Fitting a nanobody to a Flavobacterium DUF4375 protein

The surface this nanobody covers is a patchwork of helices and loops, where acidic and basic side chains lie among leucines and aromatic rings. It belongs to the target, a DUF4375 domain-containing protein from Flavobacterium. All structures here are computed, and every verdict on binding is a prediction from a modelled interface, not a measurement.

The target sequence is: MEYVLEKIIEAIDAAKPNLPSKEILSTIAFKWNNNELTTWDGGFDLNEKKREKIVHLLAPNFIKKDSNYLEILRFLLSQEIENCCEGEFCTTTLRNCYDYLANYKNLEDVLLLLSANDDTSFDANSALFKDRLFYNGYTNVIKYIKSQKNIDKEIIERFEYYGNYFGYNAE

The starting nanobody is: EVQLVESGGGVVQPGGSLRLSCVASRIILKYSTTAWYRQTPGNQRDWLATIYGEDVQTYADSVKGRFTVSRDNAKNTVYLQMNSLRPEDTALYYCRDSSGSYWGQGTLVTVSS

Residues are numbered sequentially along each chain, without an antibody numbering scheme. Each round makes replacements in the current lead, the best nanobody so far, and is judged against it. CDR1, CDR2 and CDR3 are the binder's three variable loops.

What happens when Val56Ala shortens a side chain in CDR2? The modelled interaction gets much weaker. Valine rests against the target's Lys22 and Leu25, whereas the alanine variant cannot be placed reliably. A lone methyl group probably falls short of the leucine and the lysine's hydrocarbon stem, so valine stays.

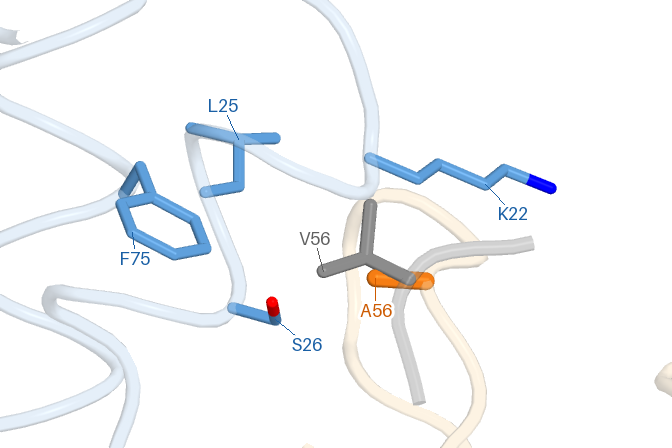
Val56Ala, with the old side chain gray, the new one orange, and target Lys22, Leu25, Ser26 and Phe75 blue. The close-ups each come from a single predicted structure, whose polar contacts are dashed; the text counts only contacts that most of the models share.

How does Asp55Trp, next door in CDR2, fare? It is predicted to be tolerated, without benefit. Aspartate touches target Lys22, and the broad tryptophan ring also reaches Leu19 and Leu25. Elsewhere, however, binder Gln3 loses target Asp152 and binder Arg96 loses target Cys85. These shifts may cancel out, and the replacement is not kept.

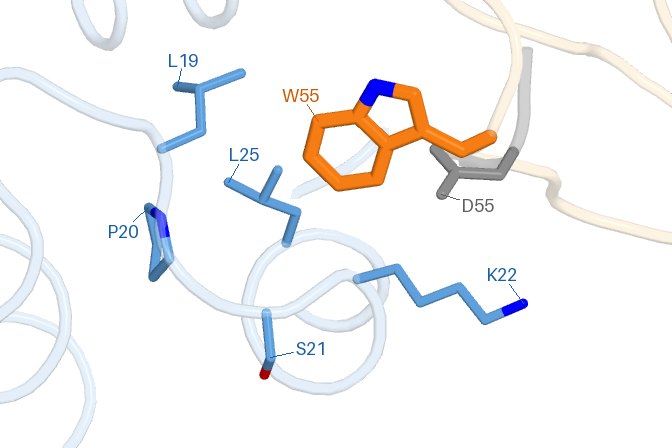
Asp55Trp beside target Leu19, Lys22 and Leu25.

What comes of Asp55Pro/Arg96Tyr, which alters CDR2 and CDR3 together? The pair is far inferior by the score. In the current lead, Asp55 lies against target Lys22, while Arg96 forms a salt bridge with target Glu82 and touches Cys85. The variant has no dependable binding arrangement. Proline restricts the backbone and tyrosine removes a positive charge, and either could be responsible.

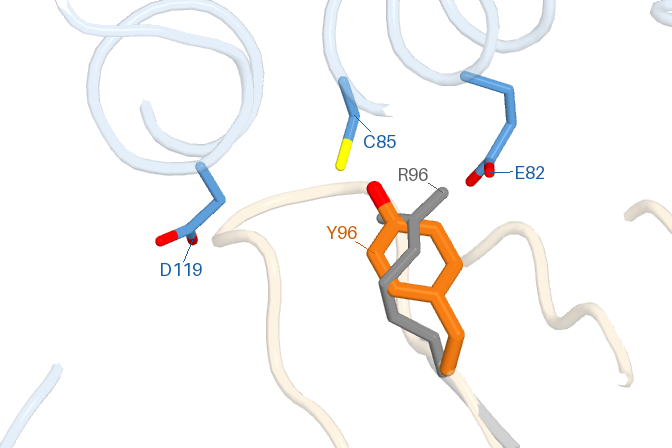
Arg96Tyr laid onto the earlier pose, near target Glu82, Cys85 and Asp119.

Where does Tyr52Arg/Ser99Pro, in the same two loops, leave the design? It is predicted to be severely damaging, and the binder's placement becomes uncertain. Tyr52 had lain against target Phe75 and Ser78, while Ser99 only grazed Ser115 and Asp119. A charged arginine may suit the phenylalanine less well than tyrosine does, or proline may distort CDR3.

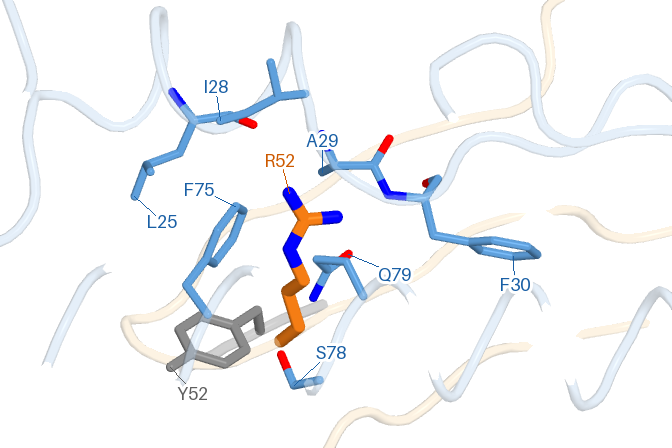
Tyr52Arg laid onto the earlier pose, near target Phe30, Phe75, Ser78 and Gln79.

What about Leu29Met/Ser101His, in CDR1 and CDR3? The modelled interaction is about as strong as before. Methionine fails to maintain leucine's hydrophobic contact with target Leu111, histidine meets target Asp119 as serine did, and binder Gln3 lets go of target Asp152. Those lost contacts seem dispensable here, but nothing is gained, and the starting design remains the current lead.

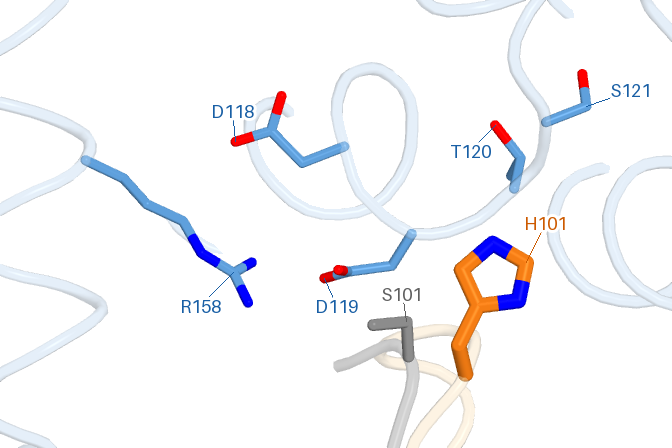
Ser101His beside target Asp118, Asp119 and Arg158.

How does the design respond to Arg96Met alone in CDR3? Its modelled interaction becomes far weaker, with no trustworthy placement. Methionine is long and flexible like arginine but cannot form the salt bridge with target Glu82. This suggests that the acidic patch needs a positive partner, and that losing arginine could have been enough to explain the result of Asp55Pro/Arg96Tyr.

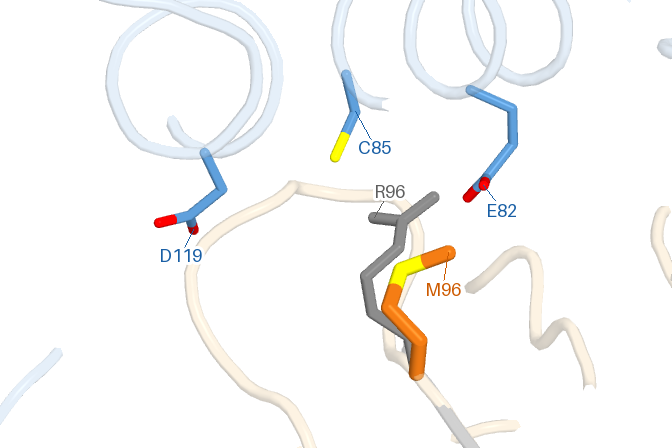
Arg96Met laid onto the earlier pose, near target Glu82, Cys85 and Asp119.

What does a larger ring in CDR2, Tyr52Trp, do? It is predicted to be advantageous, and this variant becomes the current lead. Tryptophan preserves the contacts with target Phe75 and Ser78, extends to Leu19 and adds a hydrogen bond to Ser78. Its wide face and ring NH appear well matched to a hydrophobic patch with a polar edge. Elsewhere, binder Tyr31 gains a hydrogen bond to target Glu71, binder Val2 takes over from Gln3 at target Asp152, and binder Ser101 slips off target Asp119.

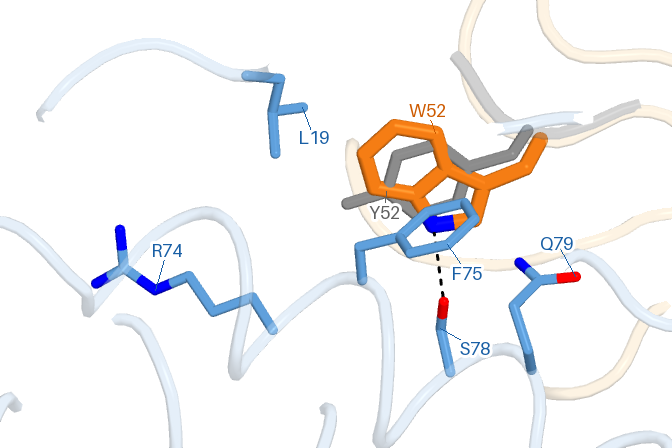
Tyr52Trp beside target Leu19, Phe75 and Ser78.

What follows when Gln57Glu adds a negative charge to CDR2? The result is roughly level by the score, and glutamine stays. Both residues hydrogen-bond to target Ser26 through their own backbone, which probably explains why the side chain matters little. Binder Ser101 also gains a hydrogen bond to the backbone of target Asp119, to no evident benefit.

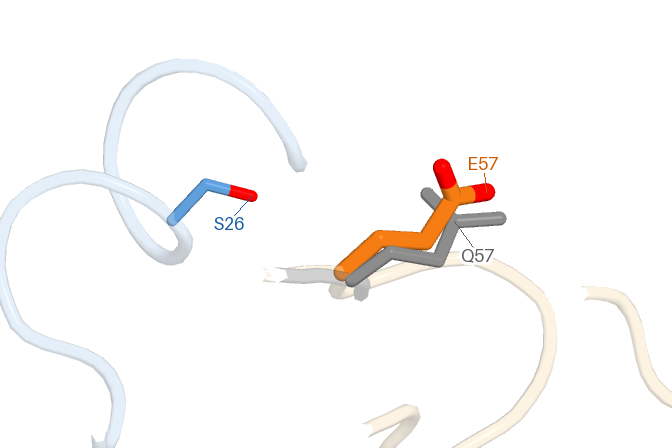
Gln57Glu beside target Ser26.

How does Arg26Lys/Thr50Gln, in CDR1 and CDR2, compare? The modelled interaction gets stronger, and both replacements are carried forward. Lysine only brushes target Asn150 and Asp152, whereas arginine rested on Asp152. Glutamine keeps threonine's contact with target Phe30 and adds hydrogen bonds to that residue's backbone and to Gln79. Its longer reach is a plausible source of the gain, although it is not tested alone. Meanwhile, binder Ser98 replaces Thr33 as a hydrogen-bond partner of target Glu82, and backbone bonds from binder Val2 and Ser98 to the target disappear.

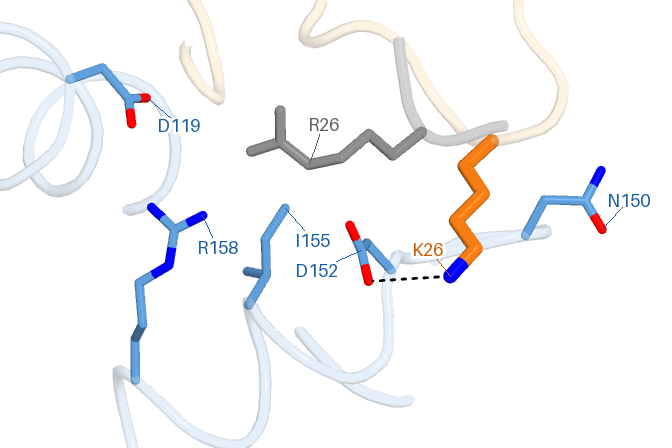
Arg26Lys beside target Asn150 and Asp152.

What does Gln50Thr/Ser99Ala do, restoring threonine in CDR2 while trimming CDR3? It is inferior by the score and is set aside. Threonine gives up the hydrogen bonds to target Phe30 and Gln79, while alanine skims target Ser115 and Asp119 much as serine did. Binder Thr33 regains its bond to target Glu82, and binder Glu1 approaches the similarly charged target Glu154. The evidence again points toward Gln50, though alanine may share responsibility.

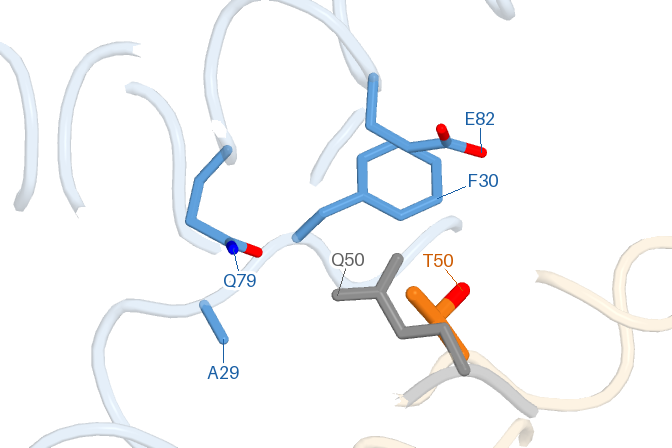
Gln50Thr beside target Phe30, Gln79 and Glu82.

What is the effect of Tyr31Asp in CDR1? The prediction is heavy damage. Tyrosine hydrogen-bonds to target Arg74 and lies against both Arg74 and Leu112, while the variant finds no convincing position. Aspartate could in principle pair with arginine, but it is probably too short and polar to stand in for the ring.

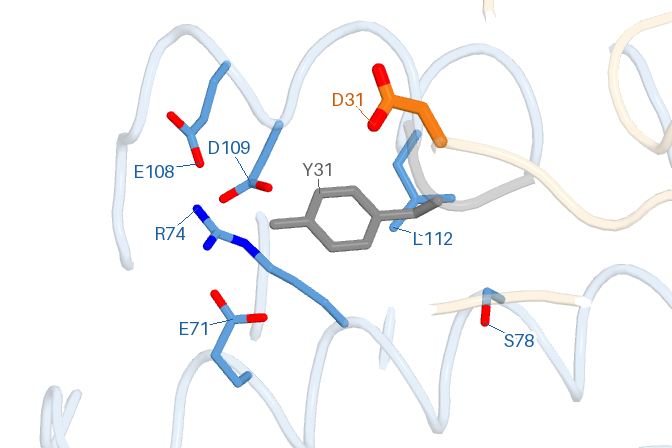
Tyr31Asp laid onto the earlier pose, near target Glu71, Arg74, Glu108 and Leu112.

How does Tyr59Glu/Arg96Trp, spanning CDR2 and CDR3, turn out? By the score it is far inferior, and its binding geometry is unresolved. Tyr59 hardly meets target Lys31, whereas Arg96 in the current lead now forms its salt bridge with target Glu86. Losing that charge pair is the likelier cause, given the Arg96Met result, but the glutamate cannot be cleared.

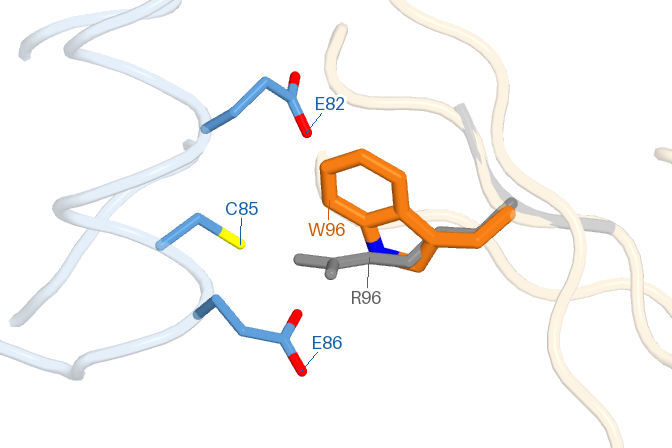
Arg96Trp laid onto the earlier pose, near target Glu82, Cys85 and Glu86.

What if Thr33Lys/Arg96Phe adds a positive charge to CDR1 and removes one from CDR3? The modelled interaction weakens sharply, leaving no reliable arrangement. Thr33 had hydrogen-bonded to target Gln79 and rested on Glu82, and Arg96 had paired with Glu86. Lysine evidently does not make up for the missing arginine, and its length may cause crowding of its own.

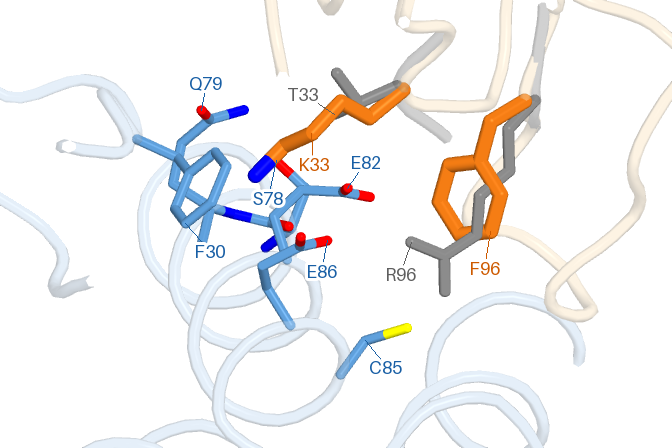
Thr33Lys/Arg96Phe laid onto the earlier pose, near target Gln79, Glu82 and Glu86.

What does Tyr59Asn in CDR2 bring? It is predicted to be tolerated, with no clear gain, and is not adopted. Either side chain makes only glancing contact with target Lys31, so the ring seems to contribute little. A salt bridge appears between binder Asp55 and target Lys22 without changing the verdict.

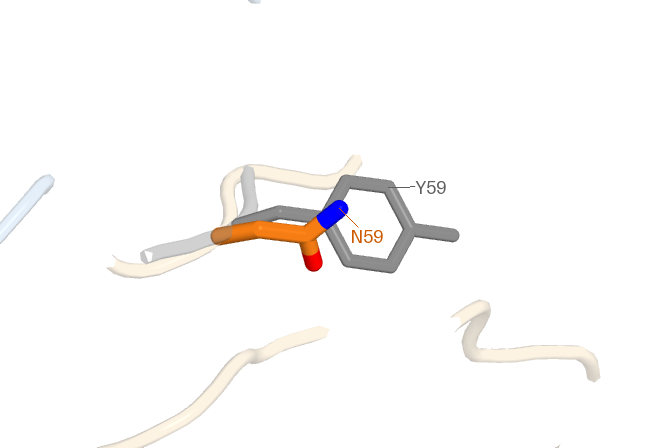
Tyr59Asn, with no target residue close enough to be drawn.

How does CDR2 take Trp52Leu/Thr58Arg? The pair is predicted to be highly damaging, and the binder has no settled position. Leucine lacks the broad ring that covered target Leu19 and Phe75, and its side chain cannot hydrogen-bond to Ser78. Arginine may be too large to replace Thr58, which nestles among target Ser26, Ala29, Phe30 and Lys31. This round cannot separate the two effects.

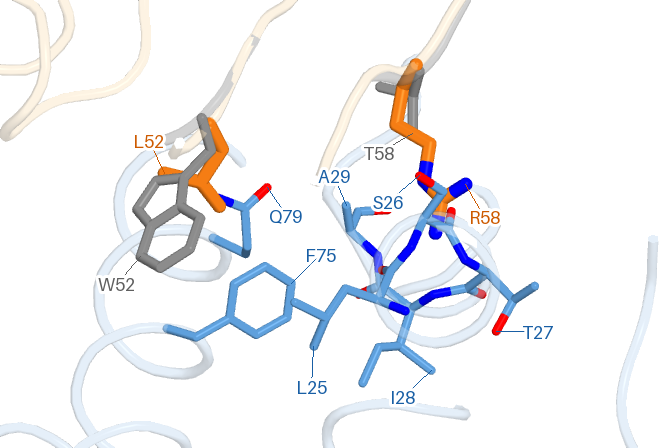
Trp52Leu/Thr58Arg laid onto the earlier pose, near target Ser26, Ala29 and Phe75.

What happens with Thr58Asp alone? The modelled interaction is much weaker, and no dependable complex emerges. Threonine offers a hydrogen bond to the backbone of target Phe30 and a methyl group for close packing. Aspartate is similar in size but has neither hydroxyl nor methyl, and tucking its charge against the target loop is probably costly.

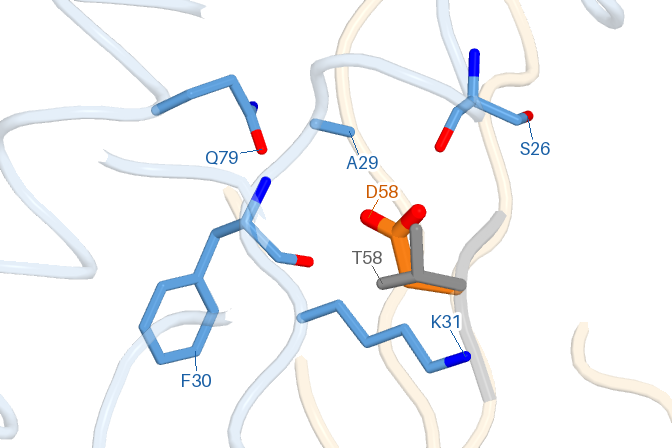
Thr58Asp laid onto the earlier pose, near target Ser26, Ala29, Phe30 and Lys31.

What results from Lys26Leu/Ser99Gly, in CDR1 and CDR3? The variant is superior by the score, and both replacements are kept. Leucine settles against target Asn150 and Asp152, which lysine only brushed, and the backbones of binder Glu1 and Val2 gain hydrogen bonds to Asp152. Glycine lightly touches target Glu82, Cys85 and Asp119, where serine grazed Ser115 and Asp119, and binder Gly100 loses its backbone bond to Asp119. Closer packing by leucine or a more flexible CDR3 could explain the gain, but neither is isolated.

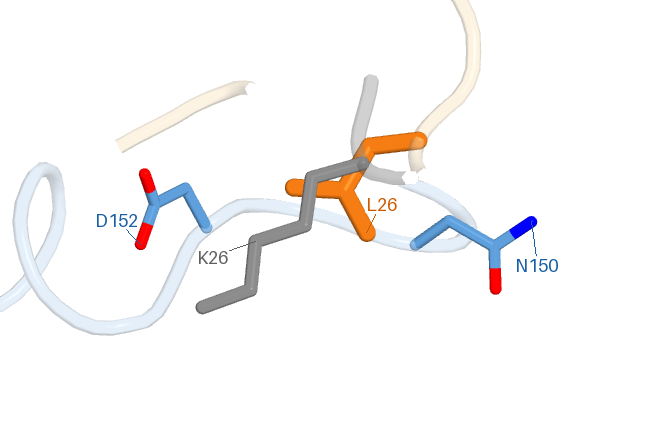
Lys26Leu beside target Asn150 and Asp152.

The best design overall differs from the start by Arg26Leu/Thr50Gln/Tyr52Trp/Ser99Gly. Its modelled interaction is far stronger than the starting one, and its interface is predicted with confidence.

Its sequence is: EVQLVESGGGVVQPGGSLRLSCVASLIILKYSTTAWYRQTPGNQRDWLAQIWGEDVQTYADSVKGRFTVSRDNAKNTVYLQMNSLRPEDTALYYCRDSGGSYWGQGTLVTVSS

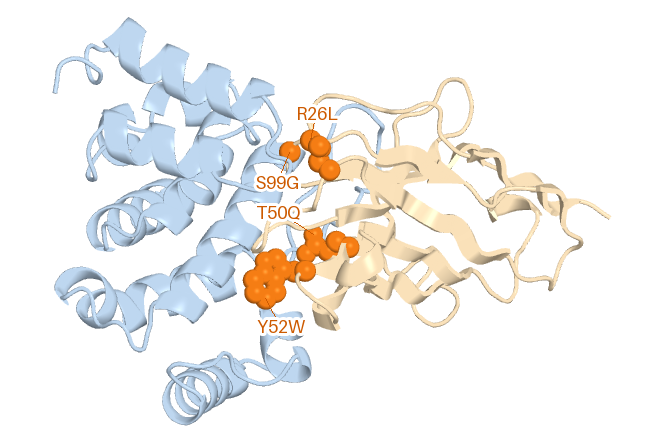
The whole final complex, with the target pale blue, the binder pale orange, and side chains that differ from the start as orange spheres.

For this target, the predictions favor a closely fitted CDR2 on the binder: tryptophan at 52 against target Leu19, Phe75 and Ser78, valine at 56 against Lys22 and Leu25, and threonine at 58 against the loop around Phe30. They also favor tyrosine at binder position 31, over target Arg74 and Leu112, and a positively charged arginine at 96, facing Glu82 and Glu86. A hydrogen-bonding glutamine at 50, a packing leucine at 26 and glycine at 99 belong to the preferred binder too, though each arrived alongside another replacement.

The predictions argue against shrinking binder Val56, putting aspartate at 31 or 58, or exchanging Arg96 for an uncharged residue. Nonaromatic residues at 52 are also suspect, but appear only in paired replacements. There is more freedom at binder positions 29, 55, 57, 59 and 101, each of which accepts at least one replacement with little change in predicted binding.